Antibody mutations at the surface of a YdhG-like protein

The target was a bacterial YdhG-like domain-containing protein, and the binder was an antibody Fv.

Target sequence: MNSLNPEVTIFLDSLNHPLRFEIQLLREIILGSSKGLNENIKWNGPNYTFQDADRITMKIQPPKQIQLIFHRGAKKLEQPKQKLIQTDSKLLVWKENDRAIAGFKNMEDIKAAQEELKEIVIKWIEQSSE

Starting Fv: VH: QVQLQESGPGLVKPSETLSLTCTVSGFSISGESWHWVRQAPGKGLEWLGVIQRSGSTKYNTPFTSRLTISVDTSKNQFSLKLSSVTAADTAVYYCARGLGTTLGHWGQGTLVTVSS VL: EIVLTQSPDFQSVTPKEKVTITCRASQSKGVQIHWYQQKPDQSPKLLIKHVDQLESGIPSRFSGSGSGTDFTLTINSLEAEDAATYYCQQMWKGRFTFGQGTKLEIK

Predicted structure:
């Protein structure tokens, strides 16, 4: 079972973020979706790694919304010939074939998307692993 | 319907190089990762190595000095060369397609015997 | 370098019984366990990926579980066709490792 990183919890609690409960639910969804994920702080927010490679980053500033950035890390890699995952979901806005963003403004957005997000996380980790 | 088929000599003499080819059909070999796994008679599966999507290779530690995996995209094939073989290299050799952290498609395997 | 240790090496089992096979990883960080079935004289076949996700076409009597370093494959109500050798597998930074295998025989 992947667990919440206490260092990330302490960081988030120090911010007094208006969407702190939304952030908490997203952390739980991500860590509960795919085995072997780890959580740290990167780019001023929660960040999720698989085998020490950055895969999902939570952008929490500015505090009007929360964005999940699905990616393969900071180092530029050869672009896939097509989108890294195939999904019917309209949750993702694609920036590159290996980079997509999901935005959430409130708790209702997250709850409505919870099962869809779990599937996206699972697929992302599977297809971004090499 | 991805299909993988191993081919090559079934008998190799000690100290020579074992050479196998895996022919891939129903799917392009480009942009994917491709593995070799072997199984000595009555023994378990032993991962040999991979050629990754990038063209980089990773080999199981005991084989780093003897193993070469390569791809021929024009023939939709990838290959294994294992140098300086001994009787301990007698095994069924499988090629396999990598699917992230798993091996989802396997060839039927080919027995290679190392004997004088 | 991650070592996978399976238990037991061999088990003689009665049809319709529940069978549990274990796989222990030498470290817990970043490990996802996958399970393969290999019937006599056949290629291995992926059964379960990502600890607990059944592959398409695999009977529901198969299930996987575990976390940390300890993982299990469970066969509920064993059938004769399940006589095979079972392997766990993981990948760490591009390098694959298999457990030594667990052979199930029907008796």
């Amino acid at each position: 079972m992947n667990s919440l990183n206490p260092e990330v919890t302490i960081f988030l609690d120090s911010l007094n973020h208006p969407l702190r409960f939304e952030i908490q639910l997203l952390r739980e969804i991500i860590l509960g979706s795919s085995k072997g994920l780890n959580e740290n702080i990167k780019w001023n927010g929660p960040n999720y790694t698989f085998q020490d490679a950055d895969r999902i980053t939570m952008k929490i500033q500015p505090p009007k919304q929360i964005q999940l950035i699905f990616h393969r890390g900071a180092k530029k890699l050869e672009q896939p010939k097509q989108k890294l995952i195939q999904t019917d979901s309209k949750l993702l806005v694609w920036k590159e074939n290996d980079r997509a963003i999901a935005g959430f403004k409130n708790m209702e957005d997250i709850k409505a998307a919870q099962e869809e997000l779990k599937e996206i996380v699972i697929k992302w980790i599977e297809q971004s692993s090499e | 319907q991805v299909q993988l088929q191993e081919s090559g000599p079934g008998l190799v003499k000690p100290s020579e190089t074992l050479s196998l080819t895996c022919t891939v059909s129903g799917f392009s070999i480009s942009g994917e990762s491709w593995h070799w796994v072997r199984q000595a008679p009555g023994k378990g599966l032993e991962w040999l190595g991979v050629i990754q999507r990038s063209g980089s290779t990773k080999y199981n530690t005991p084989f780093t000095s003897r193993l070469t995996i390569s791809v021929d995209t024009s023939k939709n094939q990838f290959s294994l060369k294992l140098s300086s073989v001994t009787a301990a290299d007698t095994a069924v050799y499988y090629c396999a397609r990598g699917l992230g952290t798993t091996l989802g498609h396997w060839g039927q395997g080919t027995l290679v015997t190392v004997s004088s | 370098e991650i070592v996978l240790t399976q238990s037991p090496d061999f088990q003689s089992v009665t049809p319709k019984e529940k069978v549990t096979i274990t796989c222990r990883a030498s470290q817990s960080k970043g490990v996802q366990i996958h399970w393969y079935q290999q019937k006599p004289d056949q290629s291995p076949k992926l059964l379960i990926k990502h600890v607990d996700q059944l592959e398409s076409g695999i009977p529901s009597r198969f299930s996987g579980s575990g976390s940390g370093t300890d993982f299990t494959l469970t066969i509920n109500s064993l059938e004769a066709e399940d006589a095979a050798t079972y392997y766990c597998q993981q990948m760490w930074k591009g390098r694959f490792t298999f457990g030594q295998g667990t052979k199930l025989e029907i008796k």

The site joined target loops around Lys35 and Gln51, the strand residue Phe50, a helix bearing Glu126 and Gln127, and the terminal Glu130. Numbering is sequential along each chain; binder residues are labelled heavy or light, and unlabelled residues belong to the target. All structures and binding effects were computed, and confirming them would take experiments. Each candidate was built on the best design so far, the parent.

1. Light G30L and G94S replaced two glycines: the first, in CDR-L1, hydrogen-bonded through its backbone to Gln51, and the second, in CDR-L3, grazed Glu130. For binding, the pair was predicted to be detrimental. No reliable pose emerged, so neither mutation could be singled out.

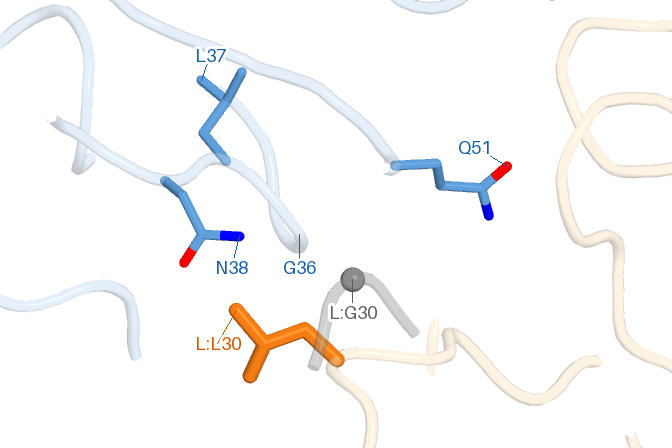
Light G30L near Gly36, Asn38 and Gln51, with the old residue gray, the new one orange and target residues blue. Here and below, any dashes link polar atoms that lie close in one sampled model; the text follows the consensus of the predictions, so the two can differ.

2. Heavy Q52K changed a CDR-H2 glutamine resting on Glu130, and light W92N a CDR-L3 tryptophan resting on Gln51. What they did to modelled binding was weaken it greatly. The Fv could not be placed with confidence, leaving the cause open.

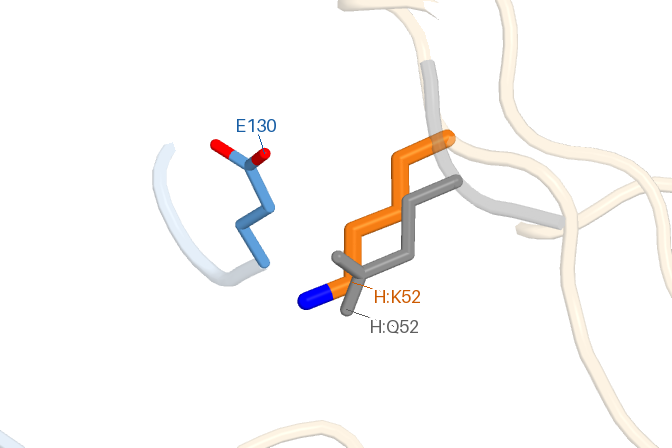
Heavy Q52K beside Glu130.

3. Light G30N altered only the glycine bonded to Gln51. It made predicted binding little different, and the parent stayed. The asparagine reached Gly36 and hydrogen-bonded to Asn38, but contacts lost elsewhere with Ser34 and Glu126 may have cancelled that gain.

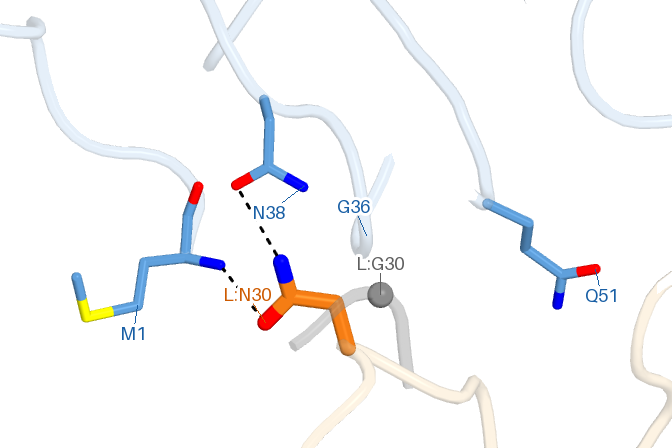
Light G30N among Gly36, Asn38 and Gln51.

4. Heavy R53K replaced a CDR-H2 arginine that bonded to the Gln127 backbone and contacted Glu130. Set against the parent, the variant was predicted to bind tighter, and it was kept. The lysine hydrogen-bonded to Gln127, and the heavy Ser54 backbone gained a bond to Glu130. The slimmer cation perhaps let the loop settle better.

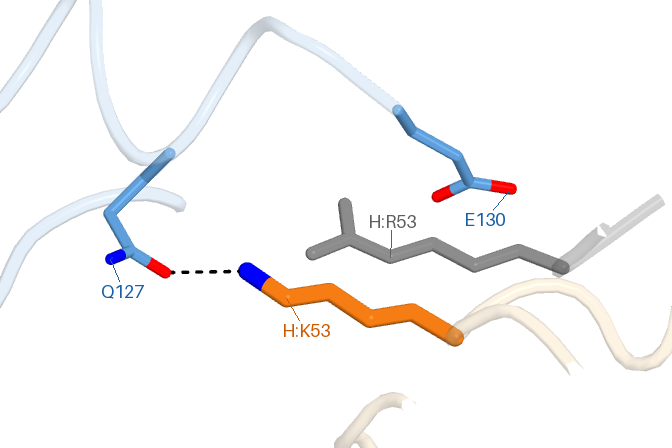
Heavy R53K with Gln127 and Glu130.

5. Light W92D exchanged the tryptophan lying against Gln51 for a small acid. With this mutation, the complex was expected to form far less readily. There was no dependable pose, though repulsion from nearby target Asp52 was a plausible cause.

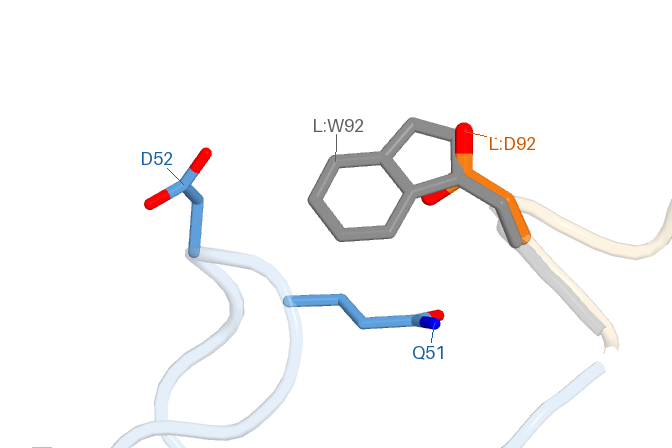
Light W92D near target Gln51 and Asp52.

6. Heavy T101I changed a CDR-H3 threonine that only brushed Glu126 and Ser129. The variant was predicted to bind more tightly and became the parent. The isoleucine packed against Phe50 and Glu126, while light His50 gained a hydrogen bond to Glu126. A larger nonpolar branch probably suited the aromatic ring better than a hydroxyl.

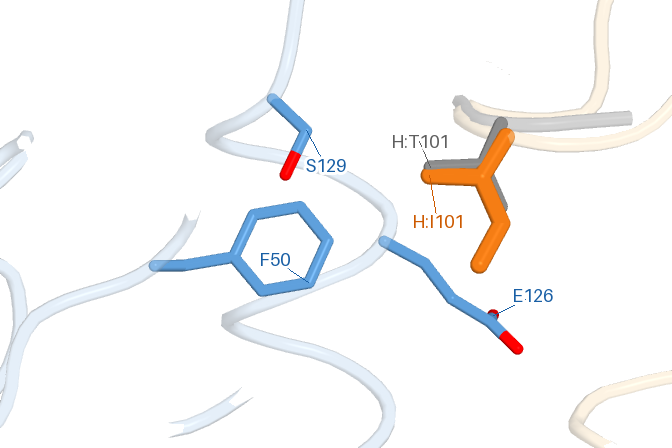
Heavy T101I with Phe50, Glu126 and Ser129.

7. Light S28W enlarged a CDR-L1 serine with no lasting contact, and light K93Y replaced a CDR-L3 lysine that bonded to Gln51 and salt-bridged to target Asp52. As far as computed binding went, the pair was highly detrimental. The Fv adopted another pose, with the tryptophan on Met1 and the tyrosine against Leu25, Met107 and Lys111. Losing the salt bridge may have unseated it.

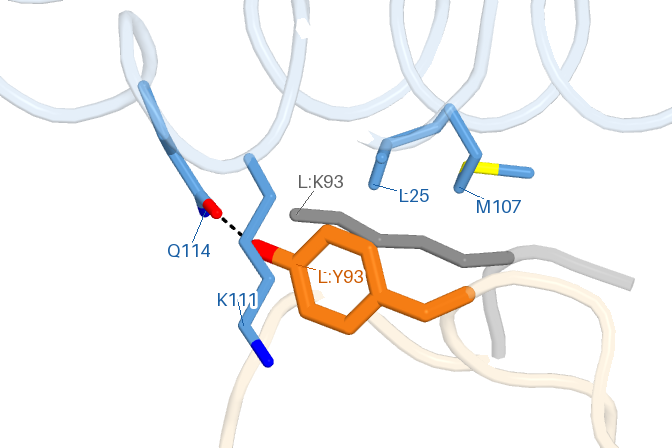
Light K93Y with Leu25, Met107, Lys111 and Gln114, the parent overlaid on the candidate's pose.

8. Light V51Y enlarged a CDR-L2 valine that leaned on Lys35. Its predicted effect was to leave binding about as it was, so the valine remained. The tyrosine kept that packing and added a hydrogen bond to Lys35, perhaps worth little in competition with water.

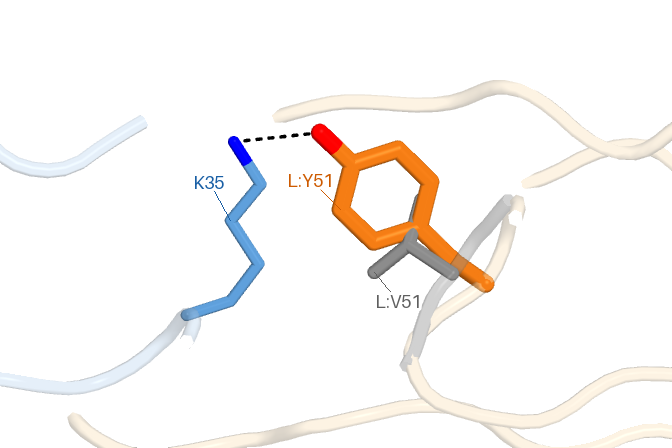
Light V51Y beside Lys35.

9. Heavy K53V removed the lysine contacting Gln127 and Glu130, and heavy S54A the serine just reaching Glu130. Together they made predicted binding much weaker. No trustworthy pose resulted; CDR-H2 may have needed polar side chains to face this polar patch.

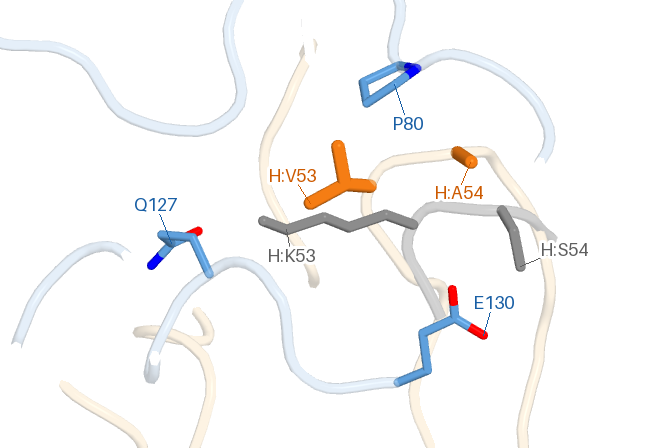
Heavy K53V and S54A near Pro80, Gln127 and Glu130.

10. Heavy G100Y replaced a CDR-H3 glycine that skimmed Glu126, and light K49R a framework lysine salt-bridged to the same residue. Compared with the parent, the variant was computed to bind far more weakly. Its pose was uncertain, and either crowding by the ring or a disturbed salt bridge could have been responsible.

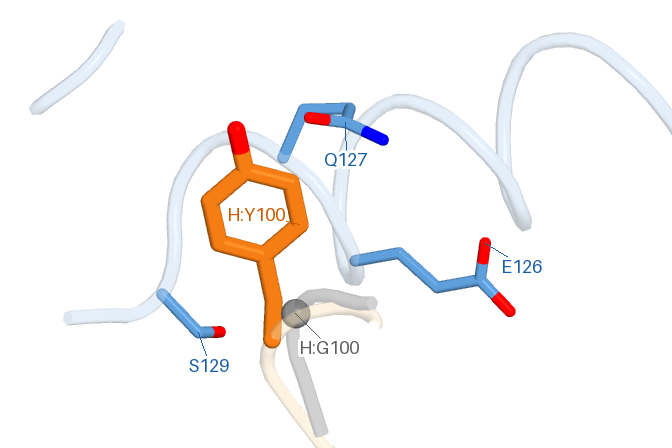
Heavy G100Y near Glu126, Gln127 and Ser129.

11. Light Q53L changed a CDR-L2 glutamine in faint contact with Ser33 and Ile122, and light M91F a CDR-L3 methionine whose backbone bonded to Gln51. With both, the complex was predicted to form more readily, and they were carried forward. The leucine packed against Ile122, the phenylalanine kept the backbone bond while meeting Gln51 and Ser129, and light His50 gained Ser34 and Ile125. Fuller packing likely helped, though the credit could not be divided.

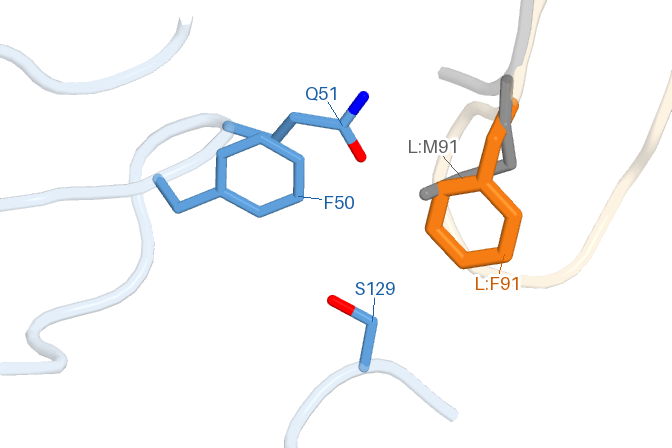
Light M91F with Phe50, Gln51 and Ser129.

12. Heavy Q52R replaced the glutamine on Glu130, and light W92N the tryptophan on Gln51. This variant was expected to bind more tightly and became the parent. The arginine lay against Glu130, which light Phe91 now reached too, while the asparagine scarcely met Gln51. Charge attraction may have helped, although no salt bridge appeared. Light W92N had also featured in candidate 2, so its companion mutation or the changed parent apparently mattered.

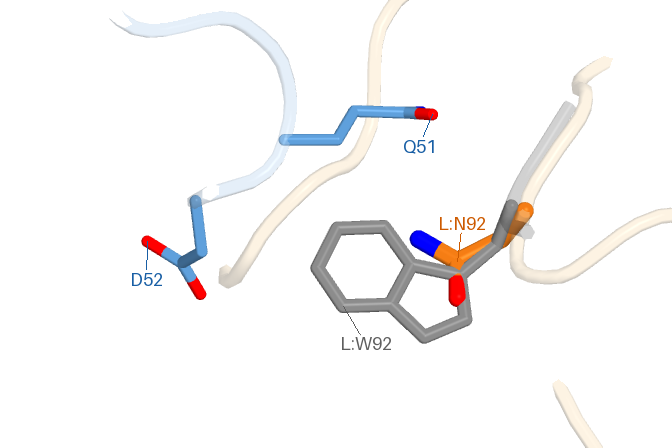
Light W92N near target Gln51 and Asp52.

13. Light N92D and G94H altered residues in marginal contact with Gln51 and Glu130, respectively. In terms of predicted binding, the combination was detrimental. The histidine settled against Glu130 as light Phe91 lost that contact, and the aspartate stayed peripheral. As in candidate 5, an acid near target Asp52 was a suspect.

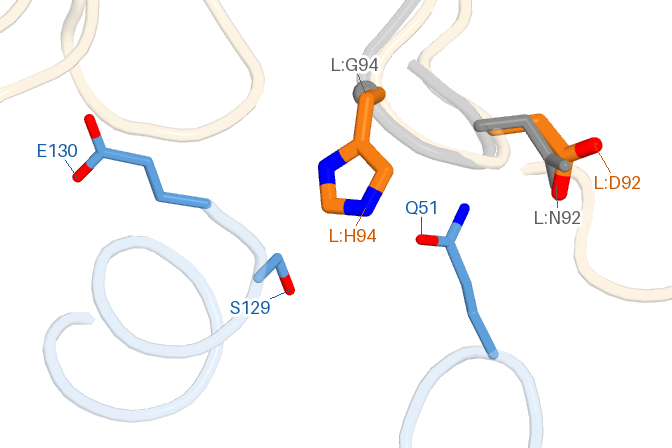
Light G94H and N92D with Gln51, Ser129 and Glu130.

14. Heavy L99E changed a CDR-H3 leucine whose backbone bonded to Gln127, and light Q32L a CDR-L1 glutamine hydrogen-bonded to Ser34. What they did to computed binding was strengthen it, and both were retained. The glutamate hardly engaged the target, whereas light Leu32 nestled against Lys35, Gly36 and Phe50. That nonpolar packing offered an explanation, but neither mutation was tested alone.

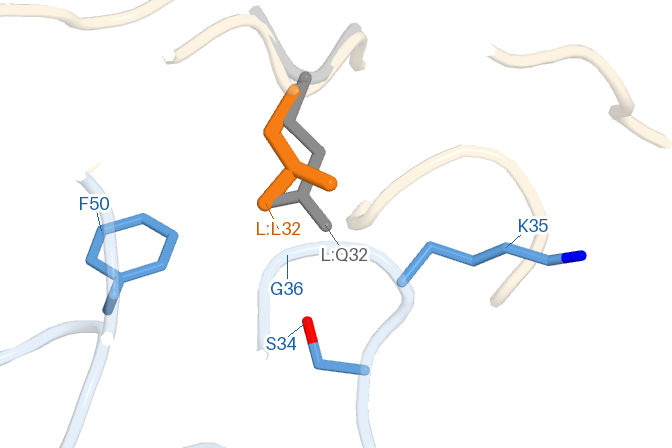
Light Q32L among Ser34, Lys35, Gly36 and Phe50.

15. Heavy E32L replaced a CDR-H1 glutamate that grazed Gln127. It made modelled binding essentially no different and was not adopted. The leucine was just as peripheral, suggesting that this edge position mattered little.

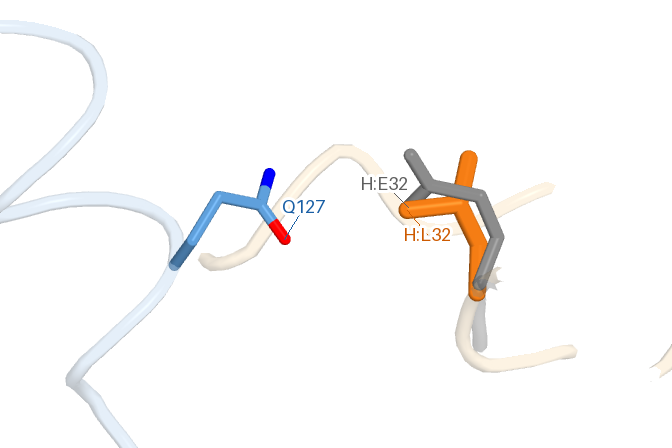
Heavy E32L beside Gln127.

16. Heavy K53I removed the lysine bonded to Gln127, and heavy G100S the glycine brushing Glu126 and Gln127. Against the parent, the variant was predicted to bind far more weakly. The pose shifted, bringing the isoleucine onto Leu84 and its neighbours, while the serine made little contact. New bonds to Lys123 and Gln127 seemingly could not repay contacts lost with Gln51, Asp52 and Glu130.

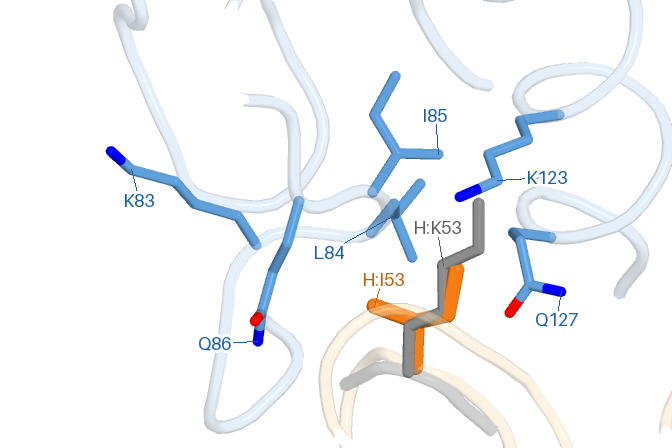
Heavy K53I with Leu84, Ile85, Gln86, Lys123 and Gln127, the parent overlaid on the candidate's pose.

17. Light L32E put an acid in place of the leucine on Lys35, Gly36 and Phe50. The variant was expected to bind much less tightly than the parent. The glutamate hydrogen-bonded to Ser34 and the Lys35 backbone, but the pose moved, separating heavy Ile101 from Phe50 and breaking the light Lys49 salt bridge to Glu126. Burying a charge beside Phe50 was probably too costly.

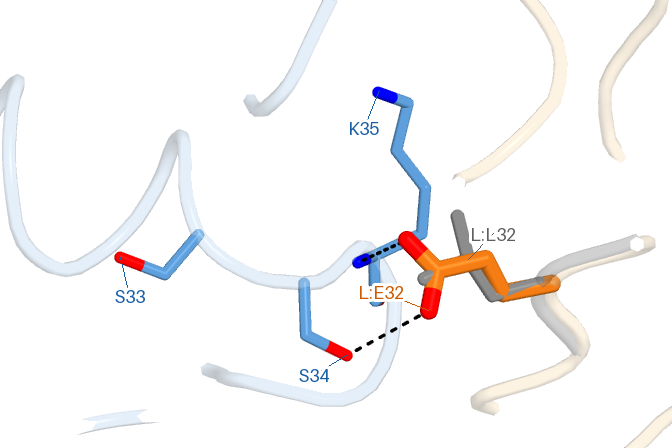
Light L32E with Ser33, Ser34 and Lys35, the parent overlaid on the candidate's pose.

The best design overall was candidate 14, with a confidently modelled interface and far better predicted binding than the start. It carried heavy Q52R, R53K, L99E and T101I with light Q32L, Q53L, M91F and W92N.

Final Fv: VH: QVQLQESGPGLVKPSETLSLTCTVSGFSISGESWHWVRQAPGKGLEWLGVIRKSGSTKYNTPFTSRLTISVDTSKNQFSLKLSSVTAADTAVYYCARGEGITLGHWGQGTLVTVSS VL: EIVLTQSPDFQSVTPKEKVTITCRASQSKGVLIHWYQQKPDQSPKLLIKHVDLLESGIPSRFSGSGSGTDFTLTINSLEAEDAATYYCQQFNKGRFTFGQGTKLEIK

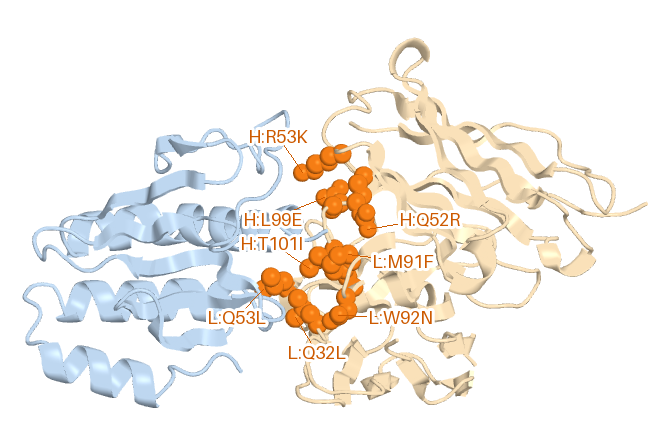
The final complex, with the target pale blue, the binder pale orange and side chains differing from the start as orange spheres.

Against this target, the predictions favored nonpolar packing surrounded by complementary polar groups. Aliphatic side chains at heavy 101 and light 32 covered Phe50, light Leu53 met Ile122, and aromatic light Phe91 lay against Ser129 and Glu130. Basic residues faced the target's acids, with light Lys29 at Asp52, light Lys49 at Glu126 and heavy Arg52 at Glu130. Heavy Lys53 hydrogen-bonded to Gln127, light His50 bridged Ser34 and Glu126, and light Asp52 paired with target Lys35.

The predictions most clearly disfavored acids at light 32 and light 92. With less certainty, because the mutations came in pairs, they also argued against branched nonpolar residues at heavy 53, giving up light Lys93, and replacing the glycines at heavy 100 and light 94.